# Designing a minibinder against RsbW from Amycolatopsis

The surface this binder covers on the serine-protein kinase RsbW is mostly helical, with a stretch of loop, and it mixes hydrophobic side chains with acidic and basic ones. The binder is a helical miniprotein of 93 residues. Nothing here rests on binding measurements: every structure and outcome is a prediction.

Target sequence: MRDNEAAYSDVLPADPTALAPARHALRAWLTACGLPDEDVQDVLIAAGEACANAIEHGYRGTSTDKVLVRAVFGVDRLEIVISDRGTWRPPPLDRGTRGHGRRIMEQLMDKVTIDGGTEGTTVRLVKDLPPA

Starting binder: MSFEEMFEKVYEKYEDKFEKVFEKLEEKFGKIDEELEKELIEKAEKDIEDQKERLAKLFEKVKEELGDEELAEEIVESFIRTILDILLSVIAQ

Structure prediction before any mutation:
């Protein structure tokens, strides 16, 4: 009988300056949904890593490169999907030396799925919500 | 390395950025409302302190159970950077 789910959507330019406003907006939405502060912080860290990776995948110099952020706060889980539709890009030389973004997401979320291809990457983050 | 030592190590990397953020808060809000400036700084410091115990548990789990101190350090760094970004967005508004 539960039919109320909250949804969030945002479209970001593939620009590092978009991260701070996006974190602020997502924080406000998660808090309004009633997620406890410690869980909000974990989600913001994980989603921030995904958004930072998506922005890095975008090719500089095109205004059509966007990062899509969608979230659904449901009865038993929070699901966040971060997508990019990267255009052609040269291989990044510097970002791969650390390589820990997915592992960070995995420590903070209950499930992480990353589907990548030549036309972009989709990251799905799931946090299980305990019954009240 | 203990959680406290690692946290201080990572925080030192961002200390100058936090000082600049607090200076901008003072310039933007301090002339108008000194109480608001204090509240924003105290909020940031309280958020850091309230989350430190939970962060310490995660740090020890990653370090001891997964054997990966570099990953543990990066999680601490991501936490600190997230707080800094939120403060930056408040100033930019």
């Amino acid at each position: 009988m539960r039919d109320n789910e909250a949804a969030y959507s945002d479209v970001l330019p593939a620009d590092p300056t978009a991260l701070a406003p996006a974190r602020h907006a997502l924080r406000a939405w998660l808090t309004a949904c009633g997620l406890p502060d410690e869980d909000v912080q974990d989600v913001l860290i994980a989603a921030g890593e995904a958004c930072a990776n998506a922005i890095e995948h975008g090719y500089r110099g095109t205004s059509t490169d966007k990062v899509l952020v969608r979230a659904v706060f449901g009865v038993d889980r929070l699901e966040i999907v971060i997508s990019d539709r990267g255009t052609w890009r040269p291989p990044p030389l510097d970002r791969g030396t650390r390589g820990h973004g997915r592992r960070i997401m995995e420590q903070l979320m209950d499930k992480v799925t990353i589907d990548g291809g030549t036309e972009g990457t989709t990251v799905r983050l799931v946090k299980d919500l305990p019954p009240a | 390395m203990s959680f406290e030592e690692m946290f201080e190590k990572v925080y030192e990397k961002y200390e100058d950025k936090f000082e600049k953020v607090f200076e901008k808060l003072e310039e933007k809000f301090g002339k108008i409302d000194e109480e608001l400036e204090k509240e924003l700084i105290e909020k940031a410091e309280k958020d850091i302190e309230d989350q430190k115990e939970r962060l310490a548990k995660l740090f020890e789990k990653v370090k001891e159970e997964l054997g990966d101190e570099e990953l543990a350090e990066e999680i601490v760094e991501s936490f600190i950077r997230t707080i800094l970004d939120i403060l930056l967005s408040v100033i930019a508004q």

Each trial edits the binder and is compared with the working design, meaning the best one so far.

## Helix 3 against the target's I45

Trial 1 is T82V, at a threonine that hydrogen-bonds to target R23 and rests against target I45. Predicted affinity is lower, and the variant cannot be placed reliably. Valine has nearly the same shape but no hydroxyl, so the lost hydrogen bond is a plausible cause.

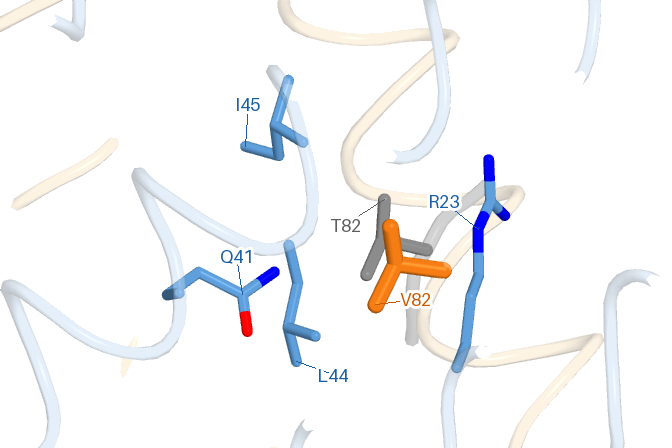
T82V near target R23, Q41, L44 and I45, with the old side chain gray, the new one orange and target residues blue. Dashes in these pictures mark polar contacts in a single prediction; only those that persist from model to model count as bonds in the text.

In trial 2, F79H replaces a phenylalanine that also leans on target I45. The variant is a poorer predicted binder, with an uncertain binding mode. Histidine keeps a ring, but a smaller, polar one that probably suits an isoleucine neighbor less well.

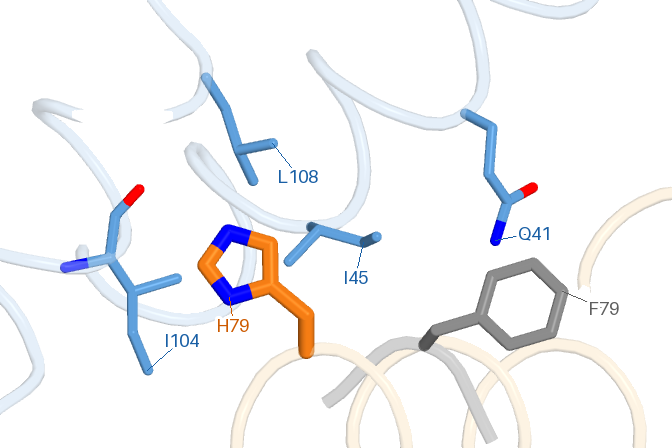
F79H overlaid on the earlier design's pose, with target Q41, I45, I104 and L108.

## Around the target's H100, R103 and Q107

Binder L71, in helix 3, lies against target H100 and R103, and trial 3 changes it with L71E. This comes out behind in the prediction and yields no dependable pose. Glutamate could in principle pair with the arginine, but leucine's nonpolar contact seems to matter more.

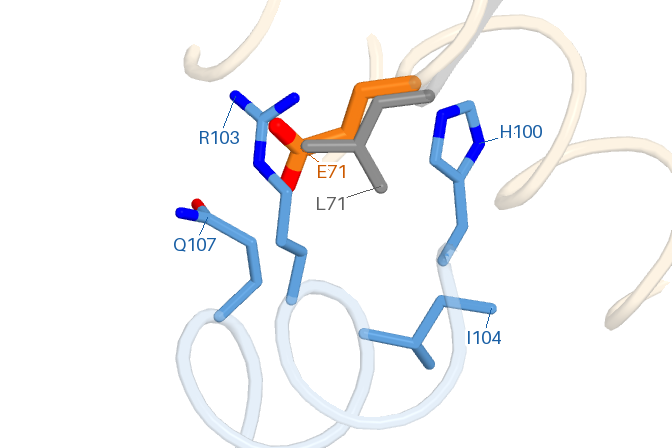
L71E superimposed on the earlier pose, beside target H100, R103, I104 and Q107.

Trial 4 tries L71I at the same leucine. Predicted affinity is again lower, and the placement is unclear. Isoleucine is just as greasy but branches closer to the backbone, which suggests that shape counts here too.

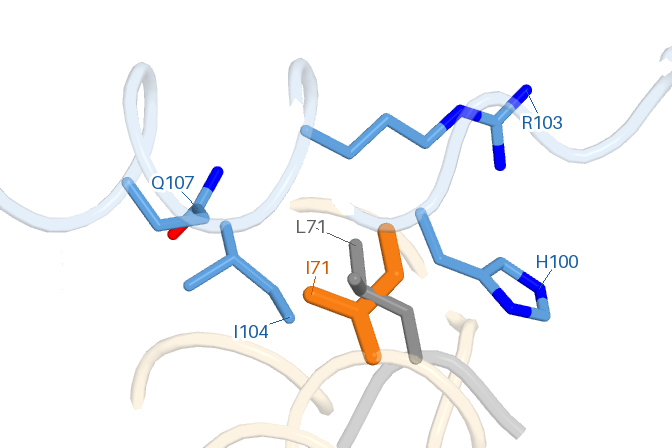
L71I with target H100, R103, I104 and Q107.

Trial 5, V62E, alters a helix 2 valine that touches target Q107. The result is a poorer predicted binder whose contacts cannot be trusted. A longer, charged side chain may be a bad substitute for this small nonpolar contact.

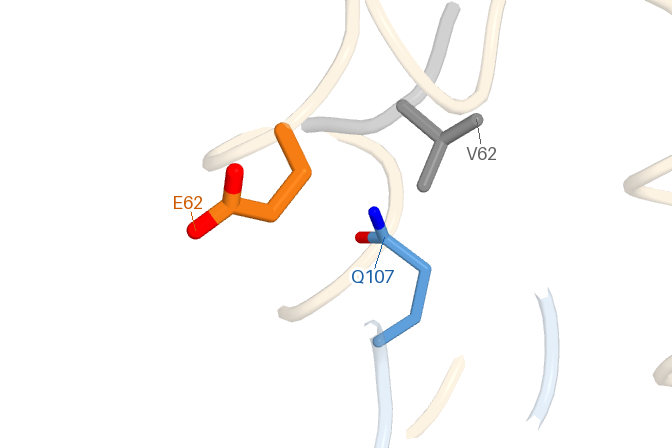
V62E next to target Q107.

For trial 6 the edit is E74W, where the helix 3 glutamate sits against target H100 and hydrogen-bonds to it. The variant comes out behind, and the prediction settles on no clear arrangement. Tryptophan may simply be too bulky for the space.

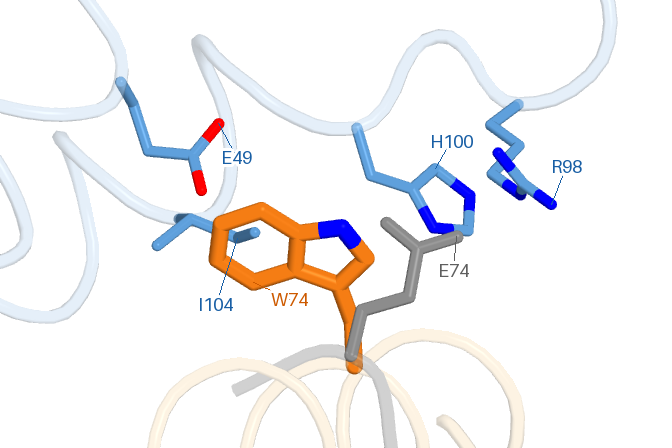
E74W laid over the earlier pose, with target E49, R98, H100 and I104.

D68S, in trial 7, changes an aspartate in the binder loop before helix 3 that forms a salt bridge with target R103. Predicted affinity is lower, with no convincing pose. Neutral serine cannot supply that charge pairing, which likely explains the loss.

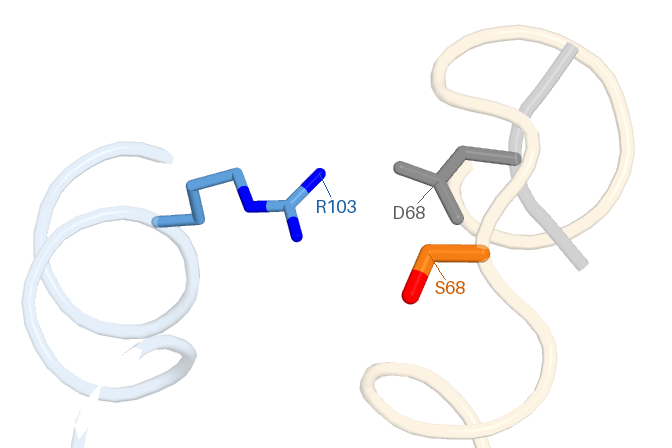
D68S beside target R103.

Trial 8 makes L58D in helix 2, where the leucine only grazes target Q107 and L108. This is a poorer predicted binder, and how it would dock is uncertain. Such light contact explains little, though aspartate may be costly near a hydrophobic surface and tends to destabilize helices.

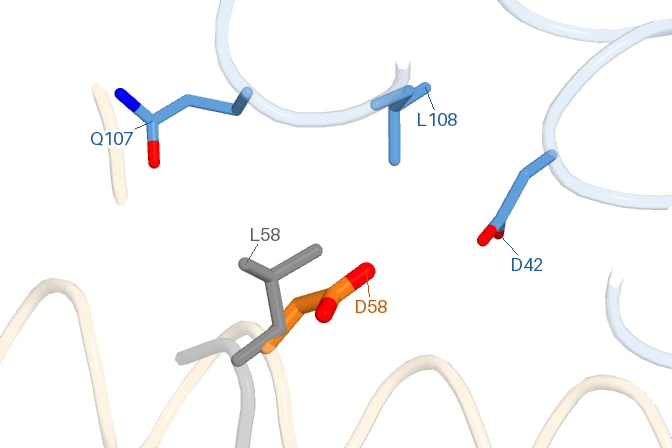
L58D placed on the earlier pose, with target D42, Q107 and L108.

## The target's acidic patch at E38 and D42

Trial 9 is R54H. The helix 2 arginine lies against target E38 and makes a salt bridge with target D42. The variant comes out ahead in the prediction and becomes the working design. Histidine touches both acids and hydrogen-bonds to D42, while binder L58 now packs against target L108. The shorter side chain may let helix 2 settle more snugly, outweighing the lost salt bridge.

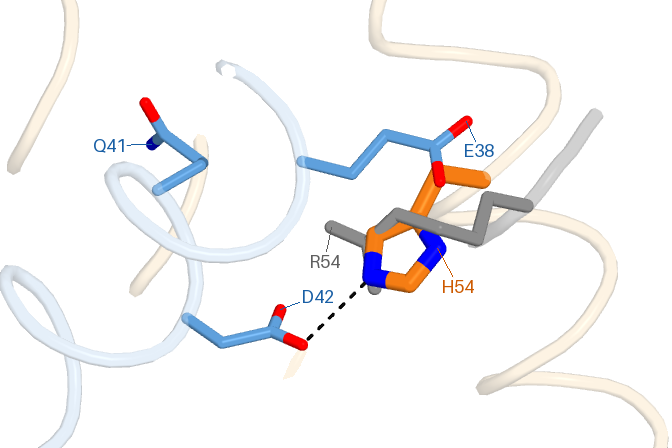
R54H with target E38, Q41 and D42.

## Along helix 3, from the target's H24 to its H100

In trial 10, S89N edits a serine near the end of helix 3 that contacts target H24. Predicted affinity is lower, even though asparagine keeps the contact and adds a hydrogen bond to H24. The contacts do not explain this, although asparagine's low preference for helices could contribute.

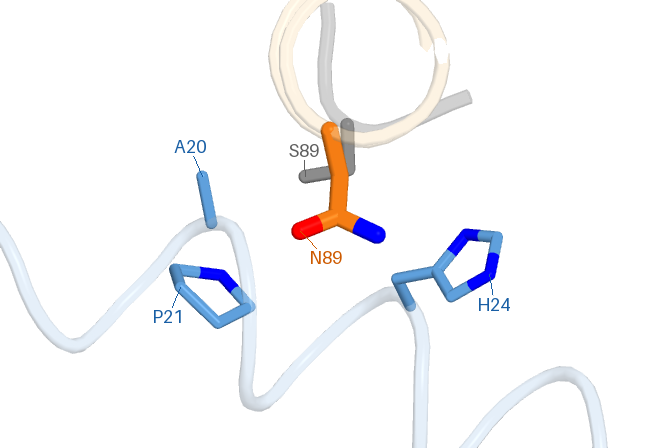
S89N near target A20, P21 and H24.

Trial 11 brings in F79M, at a phenylalanine that now touches target Q41 as well as I45. It is a far poorer predicted binder and has no reliable placement. Since histidine also lost ground here, the site appears to prefer a side chain that is both rigid and hydrophobic.

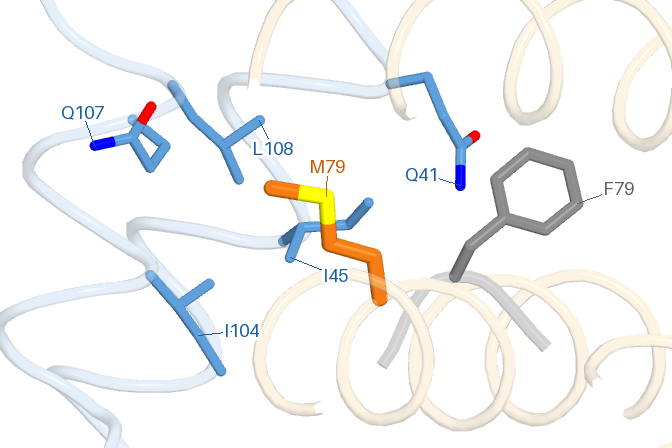
F79M overlaid on the earlier pose, among target Q41, I45, I104, Q107 and L108.

L71Q follows in trial 12, with the leucine resting on target R103. The variant comes out far behind in the prediction, its position on the target unresolved. Charged, neutral polar and differently branched replacements have all done worse, pointing to a need for both leucine's hydrophobicity and its shape.

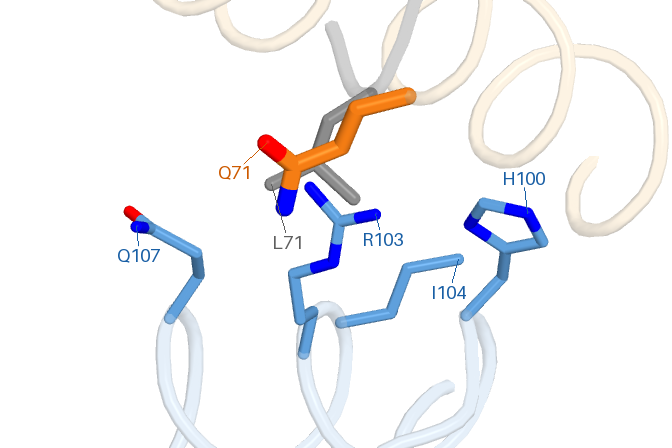
L71Q with target H100, R103, I104 and Q107.

Trial 13 tests S89E at the serine beside target H24. Predicted affinity is essentially unchanged, so serine stays. Glutamate touches target P21 as well as H24, but as with asparagine, an extra interaction at this edge seems to buy nothing.

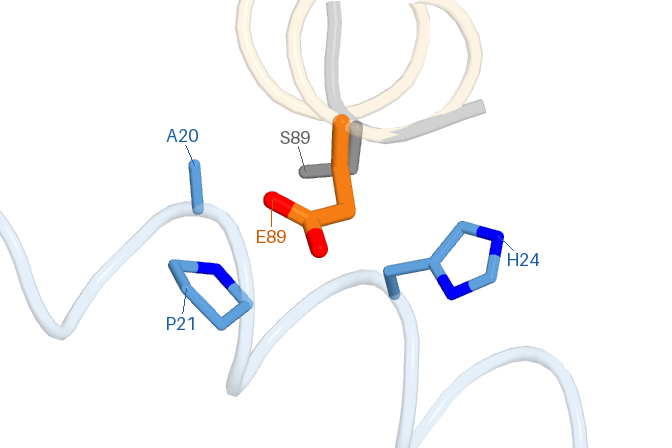
S89E near target A20, P21 and H24.

Trial 14, E74A, removes the glutamate that touches and hydrogen-bonds to target H100. This is a better predicted binder, and it joins H54 in the working design. Alanine still contacts H100 and now meets target I104 too. A small, helix-friendly residue probably allows a closer approach, consistent with the tryptophan result.

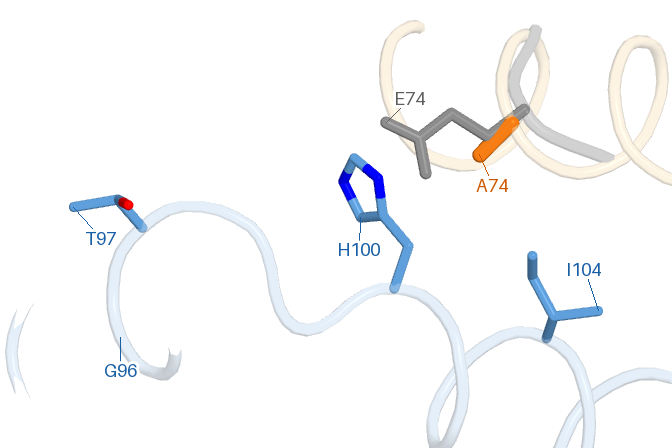
E74A with target G96, T97, H100 and I104.

## Binder positions 54 and 74

Trial 15 is H54L, replacing the histidine that touches target E38 and D42 and hydrogen-bonds to the latter. It comes out behind in the prediction. The binder shifts, bringing leucine against target Q41 and I45. Binder D47 gains a salt bridge to target R23 and a hydrogen bond to target H24, and binder Q51 reaches R23. Meanwhile binder V62 and I75 leave target Q107, and binder A74 leaves target I104. With leucine, the gains apparently fail to cover the losses.

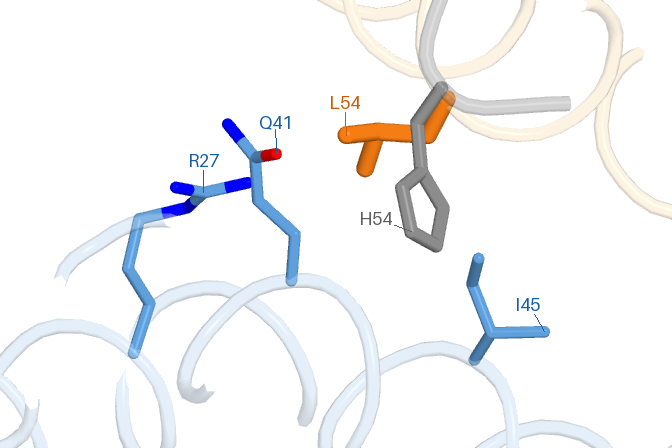
H54L with the old binder laid onto the new pose, showing target R27, Q41 and I45.

In trial 16, A74R swaps out the alanine that sits against target H100 and I104. Predicted affinity is lower. Arginine keeps both contacts and adds a salt bridge to target E49, while binder E70 and T82 pick up target H100 and L44, respectively. The contacts alone would not suggest a loss, but bulk is a likely cost, as alanine is the smallest residue tried here.

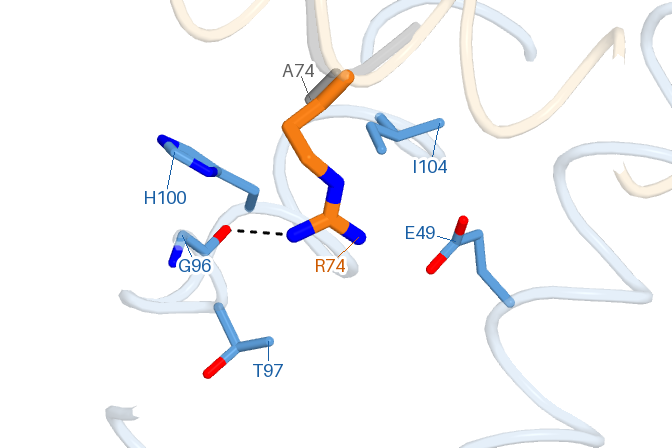
A74R among target E49, G96, T97, H100 and I104.

Trial 17 makes H54G, at the histidine that engages target E38 and D42. The variant is a better predicted binder and is kept. The pose shifts, leaving glycine just brushing target Q41 and I45. Binder D47 forms a salt bridge with target R23 and both touches and hydrogen-bonds to target H24. Binder V62 loses target Q107, and binder L71 and A74 lose target I104. Leucine produced similar D47 contacts, so they cannot be the whole explanation. Having no side chain may let helix 2 fit the shifted pose more comfortably.

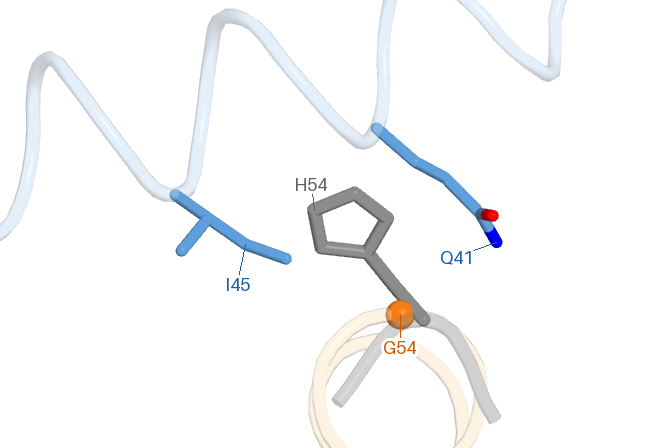
H54G with the old binder superimposed on the new pose, showing target Q41 and I45.

## What the target wants from a binder

The best design carries R54G+E74A relative to the start, with position 54 passing through histidine. Its predicted affinity is far higher than the starting design's, and its interface is modelled with confidence.

Final binder: MSFEEMFEKVYEKYEDKFEKVFEKLEEKFGKIDEELEKELIEKAEKDIEDQKEGLAKLFEKVKEELGDEELAEAIVESFIRTILDILLSVIAQ

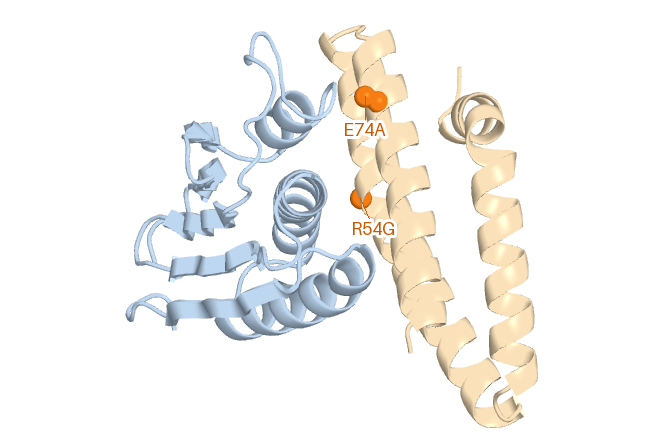
The whole final complex, with the target pale blue, the binder pale orange and side chains that differ from the start as orange spheres.

The predictions favor a nonpolar center, with binder L55 on target I45, L58 on L108 and I75 on I104, alongside binder L71 on target R103. Polar contacts surround it: binder D47 with target R23 and H24, K57 with E38, K61 with the Q107 backbone, D68 with R103, E70 with H100 and S78 with E49. Of these binder positions, only 58, 68 and 71 were edited, and the results favor leucine at 58 and 71 and an acid at 68. Binder R81 sits near target R98, a possible repulsion left untested.

Binder V62, F79 and T82 also beat their replacements, though they were tested before the pose shifted and are not among the final design's main contacts.

Above all, the predictions favor small residues at two binder positions, glycine at 54 and alanine at 74, even at the price of a salt bridge or hydrogen bond. They argue against bulk at 74, polar replacements for the hydrophobic residues tested, and adding contacts for their own sake, as at 89.